The target is the heterocyst frequency control protein PatD from Cyanophyceae.

Target sequence: MSTNPYLDLQERLQRLETPAPSPPLTVQINALQQWFQQTLLTSDRNRPHSEQSLLVEIHKQLRLLATDAAFLQTAKTPQTQQQRHQQIRDRLTTLNRYCDHLLNPNDNT

Starting minibinder sequence: YEGMQFGGESLKDLEKKYPKAFKEFMEYFREQEKIDYEDVRKAGKKDLKKARRTPDKIFAAAILNWFFRW

Predicted structure:
Amino acid sequence: MSTNPYLDLQERLQRLETPAPSPPLTVQINALQQWFQQTLLTSDRNRPHSEQSLLVEIHKQLRLLATDAAFLQTAKTPQTQQQRHQQIRDRLTTLNRYCDHLLNPNDNT
Amino acid sequence: YEGMQFGGESLKDLEKKYPKAFKEFMEYFREQEKIDYEDVRKAGKKDLKKARRTPDKIFAAAILNWFFRW
Repeated sequence: MSTNPYLDLQERLQRLETPAPSPPLTVQINALQQWFQQTLLTSDRNRPHSEQSLLVEIHKQLRLLATDAAFLQTAKTPQTQQQRHQQIRDRLTTLNRYCDHLLNPNDNT
Repeated sequence: YEGMQFGGESLKDLEKKYPKAFKEFMEYFREQEKIDYEDVRKAGKKDLKKARRTPDKIFAAAILNWFFRW
């Protein structure tokens, strides 16, 4: 258990990258979205504008991640399943970069 | 998708309000539909009608996510 919510975010993103299928990826993403909204989007009124903008972008990416997972669930061929998995990995890479920025605070943005 | 409304706004309204964001979203979504259509073709033709109707739920969620969660 982490006292830094951005470390908690990073850990939750890392769980999505594991090949373990339990619970299903869409369930994990929905849980992450709810946790993020309840914990990070609502908990701190004194954030710098740059930090708040990044959190809004992370929330957008989490919703797009849910869309990626939905397309993965409809994929029928192994080729398309691999393509959808790569799309998810690419989005998680972007999310990890945003998370690293949050963990490395007080940049010029 | 064209007749759907989102918080009282049509797709045409969203395009007028947010033309750059709308263009980016439609490029994303059309590419996903194209991938899905080709997937159905490779798997067999009896699923073609299902693929052409990418679920409205997915489209609606993506629109809300792209435009209403700033």

All structures and outcomes here were computed by a prediction model rather than measured, and real binding may differ.

## Candidate 1: Tyr28 and Gln32

Changing Tyr28 to His and Gln32 to Leu, both in binder helix 2, was predicted to weaken binding relative to the starting design, which served as the reference. Tyr28 had hydrogen-bonded to target Asp68, while Gln32 had rested against target Phe71 and hydrogen-bonded to Arg84 and Gln87. The variant could not be placed reliably on PatD. Leucine has no polar side-chain group and histidine reaches less far than tyrosine, so either change may have cost hydrogen bonds.

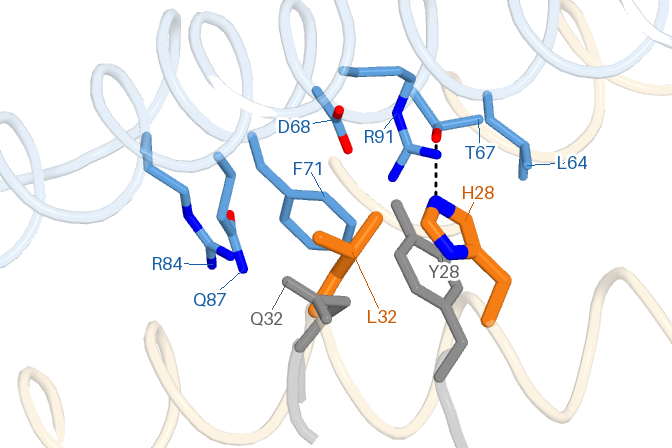
Tyr28 to His and Gln32 to Leu near target Asp68, Phe71, Arg84 and Gln87, with old side chains in gray, new ones in orange and target residues in blue. Here and below, any dashes link polar atoms that lie close in one sampled model; some don't hold up in repeat predictions, and the text doesn't count them.

## Candidate 2: Ile58

Ile58 to Asn, in binder helix 3, left predicted affinity about level. The isoleucine had leaned on target Phe71, whereas the polar asparagine found no lasting partner. The binder shifted: its Asp39 traded packing against target Ala75 for Thr77, its Trp66 replaced Asn65 against target Arg63, and its Thr54 left target Phe71. These gains and losses may have balanced out. The reference was unchanged.

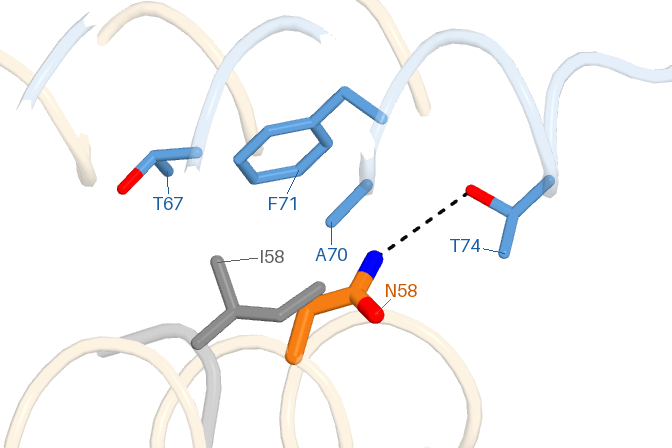
Ile58 to Asn, with target Thr67, Ala70, Phe71 and Thr74.

## Candidate 3: Arg69

Arg69 to Met, in the loop at the binder's C-terminus, was computed to be roughly neutral. The arginine had lain against target Arg63, bringing like charges close together. Methionine kept the packing without the charge, so relieving that repulsion apparently counted for little by itself. The change was not carried forward.

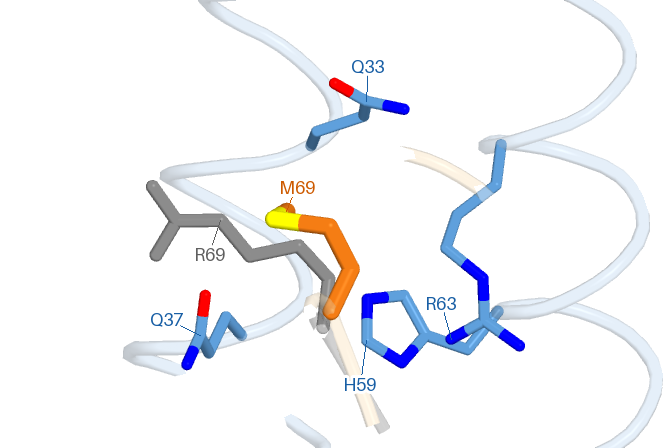
Arg69 to Met near target His59 and Arg63, with the old binder overlaid on the new pose.

## Candidate 4: Asp39

Predicted affinity fell sharply with Asp39 to Leu in binder helix 2. The aspartate had nestled against target Ala75, Lys76 and Thr80, hydrogen-bonding to the backbone of Lys76 and Thr77 and to the side chains of Thr77 and Thr80. A carboxylate suits such a cluster of backbone amides and hydroxyls where a loop runs into a helix. Leucine is similar in size but cannot accept hydrogen bonds, which probably explains why no dependable binding mode emerged.

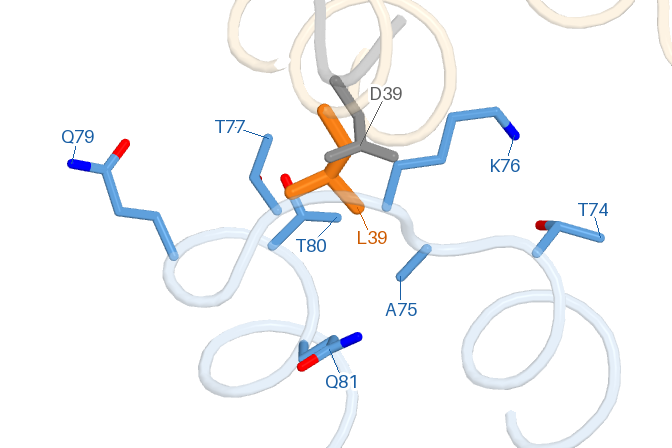
Asp39 to Leu, superimposed on the reference pose beside target Lys76, Thr77 and Thr80.

## Candidate 5: Asp39 and Lys42

A candidate combining Asp39 to Phe and Lys42 to Met in helix 2 underperformed badly in silico. In the reference, binder Asp39 had held the target's Lys76 to Thr80 stretch, and binder Lys42 had hydrogen-bonded to target Gln79. Neither hydrophobic replacement offers comparable polar groups, and the variant's position on the target was uncertain. Losing the aspartate was the likelier cause, given candidate 4, although the pair did not separate the effects.

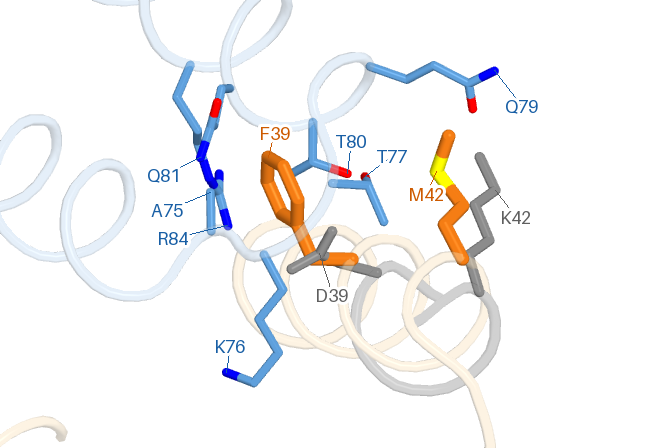
Asp39 to Phe and Lys42 to Met, overlaid on the reference pose with target Lys76, Thr77, Gln79 and Thr80.

## Candidate 6: Ile58

With Ile58 to Met, the binder performed much like the reference in silico. Methionine preserved the contact with target Phe71 and also reached Ala70, as a longer, flexible hydrophobic side chain can. The added packing brought no evident benefit, and isoleucine was retained.

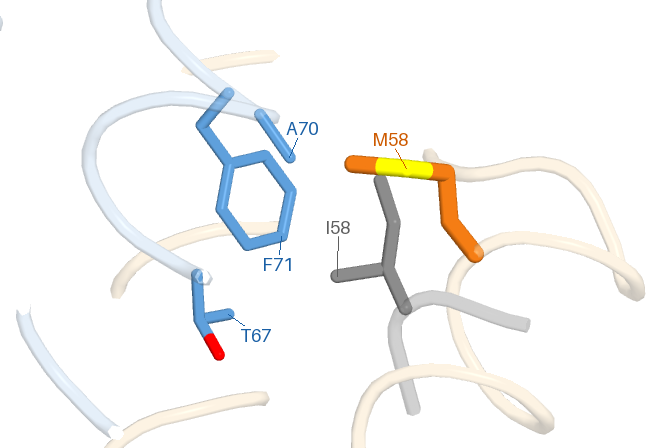
Ile58 to Met beside target Thr67, Ala70 and Phe71.

## Candidate 7: Phe29

Phe29 to Ile, in binder helix 2, was predicted to leave binding essentially unchanged. The phenylalanine had packed against target Phe71, which the smaller isoleucine only grazed. This particular aromatic pairing therefore seemed dispensable, at least with another hydrophobic residue in its place. The reference kept Phe29.

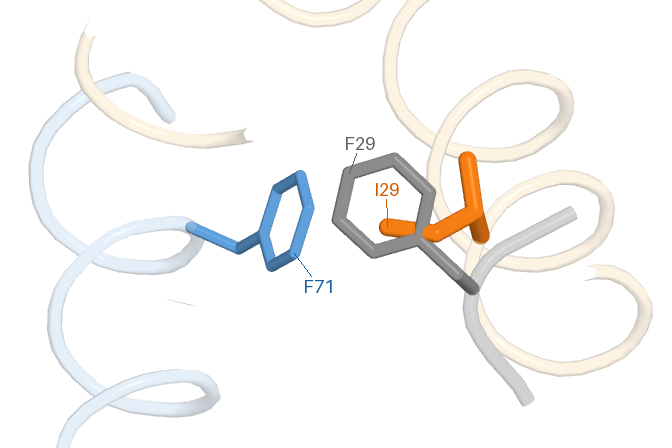
Phe29 to Ile, shown with target Phe71.

## Candidate 8: Ala43

Predicted affinity hardly moved when binder Ala43 was changed to Asp, near the end of helix 2. Both residues sat against target Lys76. An acid beside a lysine might be expected to form a salt bridge, but none appeared in the model, and the change was set aside.

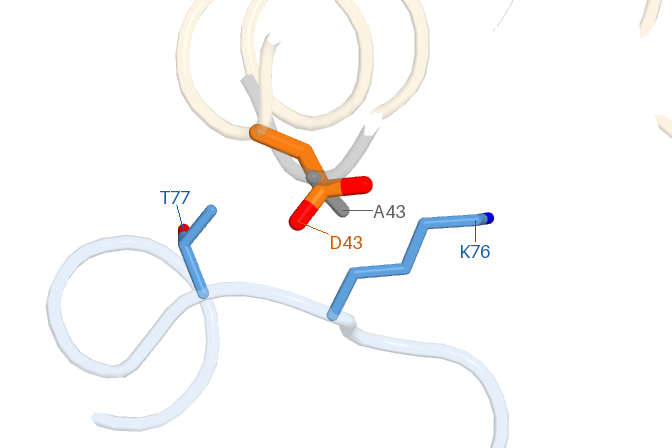
Ala43 to Asp next to target Lys76 and Thr77.

## Candidate 9: Asp47 and Ala62

Together, Asp47 to His in a binder loop and Ala62 to Leu in helix 3 were computed to be highly unfavorable. Asp47 had made no consistent contact with the target, and Ala62 had only brushed target Thr67. The variant yielded no trustworthy complex, a result those sparse contacts did not explain. Leucine may have been too bulky beside the target helix, or losing the aspartate may have disturbed the binder's own loop.

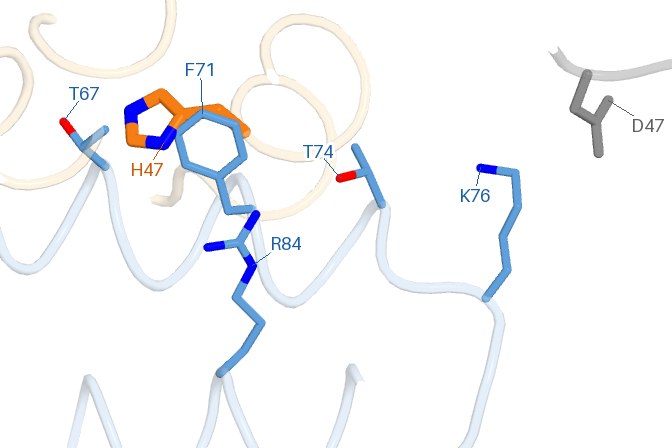
Asp47 to His, with the variant placed on the reference pose and target Thr67, Phe71, Thr74 and Lys76 drawn.

## Candidate 10: Lys42 and Ala43

Lys42 to Gln with Ala43 to Leu, neighbors in helix 2, roughly matched the reference in silico. Binder Gln42 lost the lysine's hydrogen bond to target Gln79, while binder Leu43 covered target Thr77 as well as Lys76. Elsewhere, binder Ile58 gained contact with target Thr74, and binder Asp39 lost contact with target Ala75. Either the hydrogen bond mattered little or the new packing made up for it. Neither change was kept.

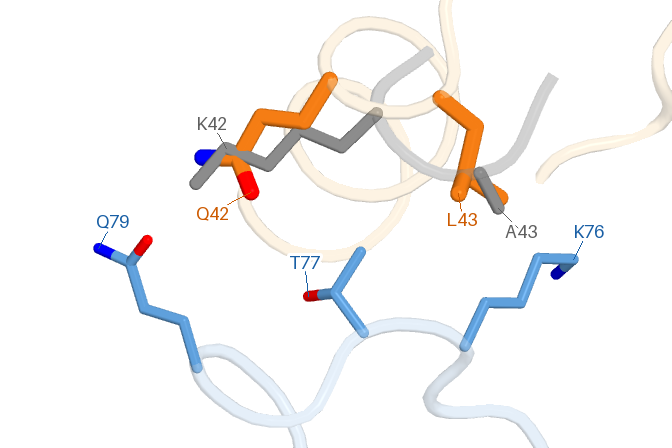
Lys42 to Gln and Ala43 to Leu, with target Lys76, Thr77 and Gln79.

## Candidate 11: Ala43

Ala43 to Arg was predicted to weaken binding. The binder's alanine had sat against target Lys76, and with arginine there the model could not settle on a placement. Aspartate and leucine had both been tolerated at this position, so repulsion from the lysine was a plausible cause, perhaps compounded by arginine's length.

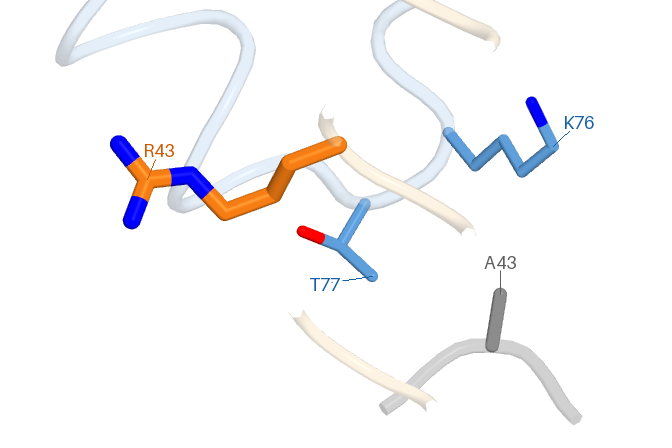
Ala43 to Arg, superimposed on the reference pose near target Lys76 and Thr77.

## Candidate 12: Gln32 and Asp39

The pairing of Gln32 to Ala and Asp39 to Glu underperformed in silico. Its interface was too uncertain to interpret, but alanine could not have supplied the glutamine's hydrogen bonds to target Arg84 and Gln87. Glutamate kept the aspartate's charge, though its extra methylene may have pushed the carboxylate out of register with target Lys76, Thr77 and Thr80. Either change could have been responsible.

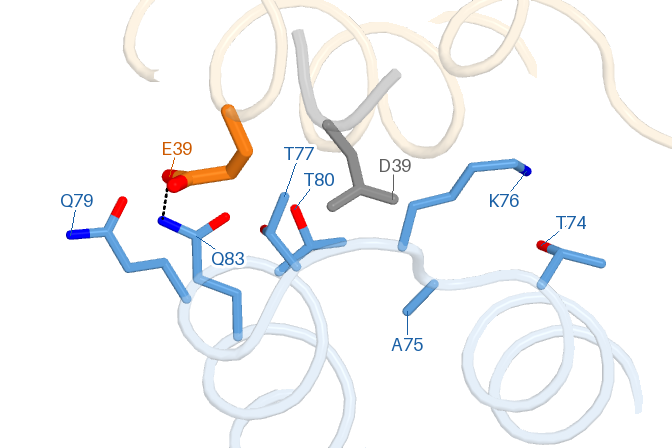
Asp39 to Glu among target Lys76, Thr77, Gln79 and Thr80.

## Candidate 13: Gln32

On its own, Gln32 to Tyr made predicted affinity fall steeply. The binder's glutamine had fitted against target Phe71 while hydrogen-bonding to Arg84 and Gln87, and the tyrosine variant had no well-defined binding mode. A slim amide can both donate and accept hydrogen bonds in a confined space. A large, rigid ring probably could not reproduce that geometry, even with an aromatic neighbor available.

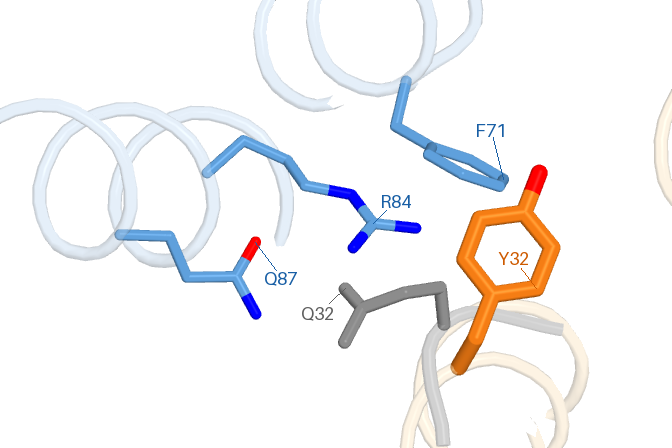
Gln32 to Tyr, overlaid on the reference pose with target Phe71, Arg84 and Gln87.

## Candidate 14: Gln32 and Ile35

Gln32 to Tyr plus Ile35 to Tyr was computed to be strongly unfavorable. Binder Ile35, one turn along helix 2 from Gln32, had lain against target Gln83 and Arg84, and the variant could not be positioned with any certainty. Since Tyr32 alone had produced a large predicted loss, the effect of Tyr35 remained unclear, except that it offered no rescue.

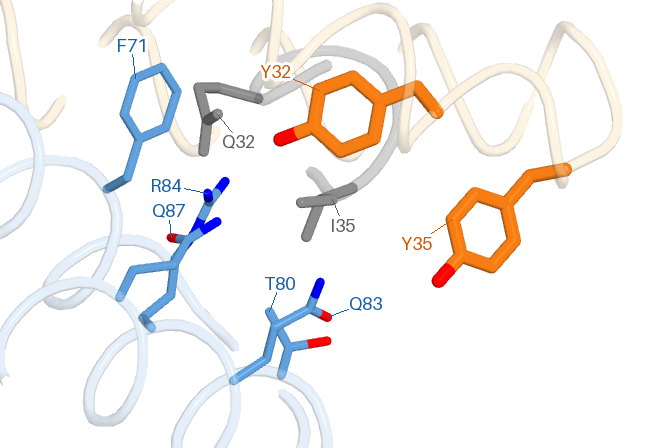
Gln32 to Tyr and Ile35 to Tyr, set on the reference pose beside target Phe71, Gln83, Arg84 and Gln87.

## Candidate 15: Ala43 and Ile58

Changing Ala43 to Gln and Ile58 to Phe was predicted to weaken binding greatly. The original binder residues had touched target Lys76 and Phe71, respectively, and no reliable arrangement was found for their replacements. Position 58 had accepted asparagine and methionine, but a rigid phenyl ring may have crowded target Phe71. A contribution from binder Gln43 could not be excluded.

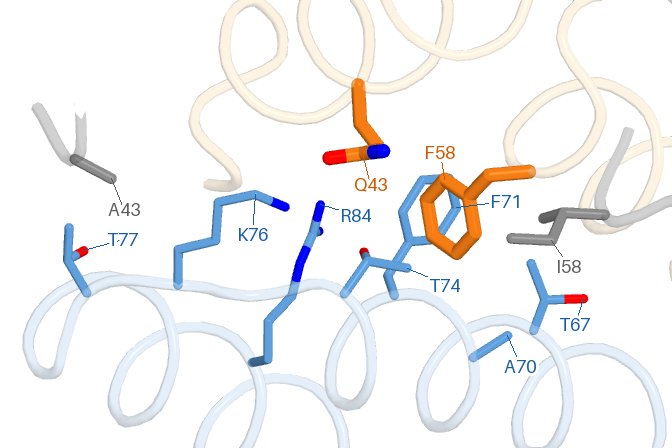
Ala43 to Gln and Ile58 to Phe, superimposed on the reference pose with target Ala70, Phe71, Lys76 and Thr77.

## Candidate 16: Ile35 and Ile58

Predicted affinity fell with Ile35 to Asp and Ile58 to Leu. Binder Ile35 had packed against target Gln83 and Arg84, and binder Ile58 against target Phe71; the new contacts could not be assigned with confidence. Leucine was the more conservative change, so the short, charged aspartate was the likelier cause, being poorly suited to covering the aliphatic parts of those target side chains. The starting design remained the reference.

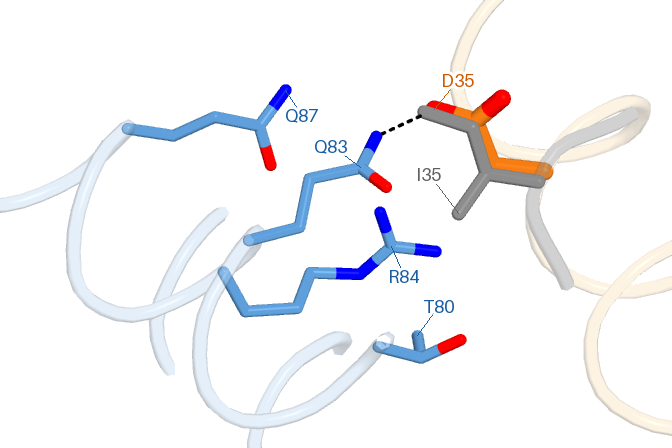
Ile35 to Asp near target Thr80, Gln83, Arg84 and Gln87.

## Candidate 17: Pro55 and Arg69

Pro55 to Leu in helix 3, together with Arg69 to Asn in the terminal loop, outperformed the reference by a wide margin in silico. The proline had made no stable target contact, whereas leucine packed against target Phe71, which binder Thr54 now left. Binder Asn69 no longer placed a positive charge by target Arg63 and only skimmed target Gln33 and Gln37. Binder Tyr28 also gained a hydrogen bond to the backbone of target Leu64, and binder Phe29 and Ala62 settled against target Thr67.

Leucine may have helped by burying more of the aromatic ring or by altering the start of helix 3. The neutral result of Arg69 to Met suggested that charge removal alone was insufficient, but neither of the present changes was tested singly. Both were carried into the new reference.

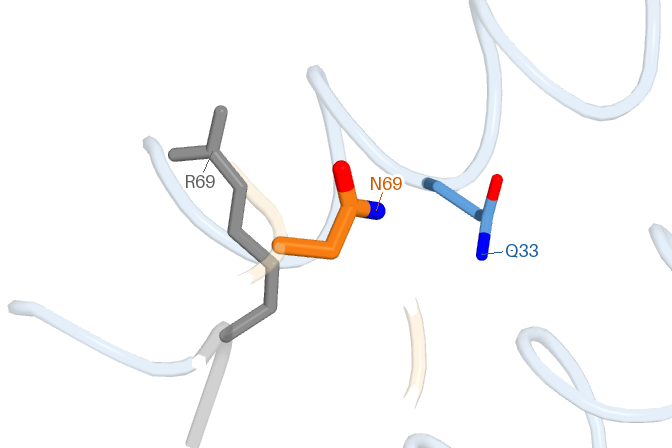
Arg69 to Asn with target Gln33, the old binder overlaid on the new pose.

## Candidate 18: Asp36

Asp36 to Phe, in binder helix 2, was predicted to strengthen binding over candidate 17. Both side chains lay against target Phe71, but a phenyl ring is probably a better partner for that nonpolar surface than a carboxylate, which is costly to shield from water. The predicted gain came even though binder Phe29 lost contact with target Thr67, and binder Val40 with target Lys76. This candidate became the reference.

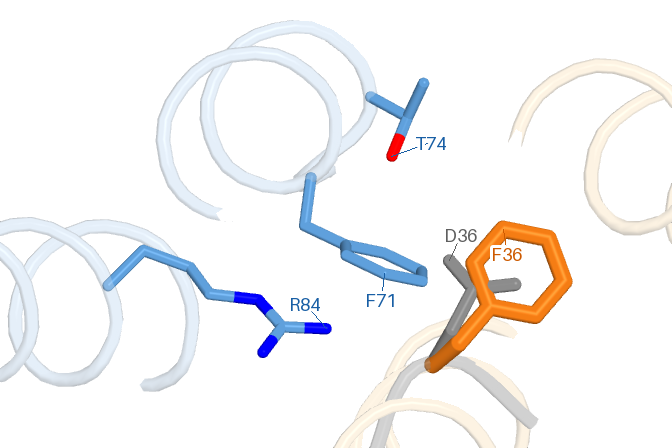
Asp36 to Phe beside target Phe71, Thr74 and Arg84.

## Candidate 19: Tyr28 and Asn65

Tyr28 to Gln in helix 2 and Asn65 to Trp in helix 3 were computed to be very unfavorable against candidate 18. Binder Tyr28 had packed against target Leu64 and Thr67 and hydrogen-bonded to Leu64 and Asp68; glutamine made only glancing contact with target Leu64 and Arg91. Binder Trp65 lay against target His59 and Arg63 but lacked the asparagine's hydrogen bonds with Arg63, and binder Ala62 parted from target Thr67. The added bulk apparently could not offset the lost interactions, though each change's share was unknown. Neither was kept.

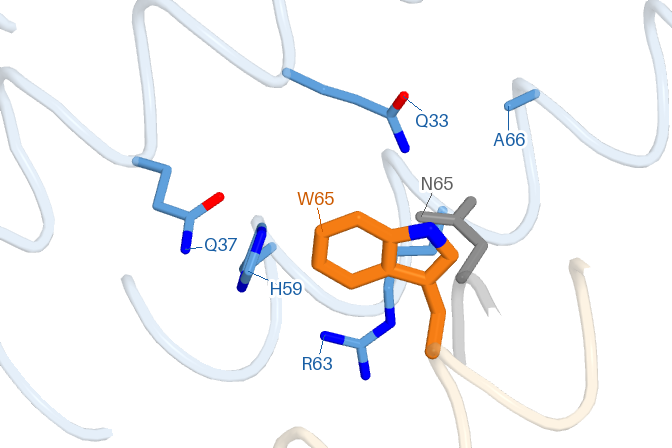
Asn65 to Trp, with target His59, Arg63 and Ala66.

## The resulting design

The best design overall was candidate 18, which carried Asp36 to Phe, Pro55 to Leu and Arg69 to Asn. It far outperformed the start in silico, and its interface was predicted with confidence. That interface also included a salt bridge from binder Glu24 to target Lys60 and packing of binder Lys45 against target Lys76.

Final sequence: YEGMQFGGESLKDLEKKYPKAFKEFMEYFREQEKIFYEDVRKAGKKDLKKARRTLDKIFAAAILNWFFNW

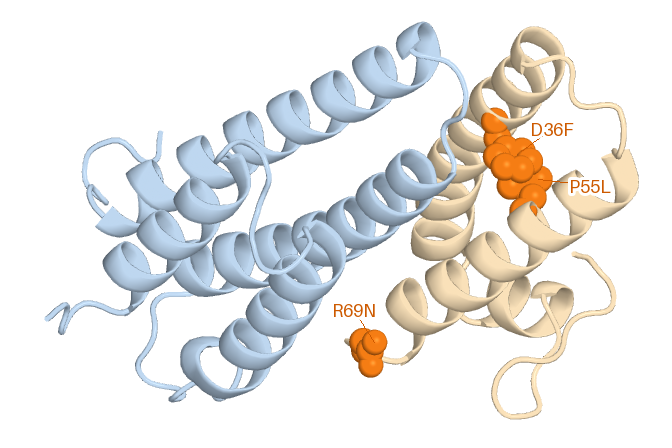
The final complex, with PatD in pale blue, the binder in pale orange and side chains that differ from the start as orange spheres.

## What the predictions favored

The predictions favored a hydrophobic surround for target Phe71, supplied by binder Phe29, Phe36, Leu55 and Ile58. Phenylalanine was preferred to aspartate at 36, and leucine at 55 belonged to the most favorable pair of changes, alongside asparagine at 69.

Around that patch, they favored closely fitted hydrogen-bonding groups on the binder: aspartate at 39 for target Lys76, Thr77 and Thr80, and glutamine at 32 for target Arg84 and Gln87. Paired changes gave less direct support for keeping binder Tyr28 by target Asp68, binder Asn65 by target Arg63, an aliphatic residue at 35 and a small one at 62. Binder positions 29, 42, 43 and 58 allowed some variation.

The clearest things to avoid in the binder were a hydrophobic residue at 39, a bulky ring at 32 and arginine at 43, next to target Lys76. Overall, the predictions favored adding nonpolar surface around target Phe71 while leaving the flanking hydrogen bonds intact.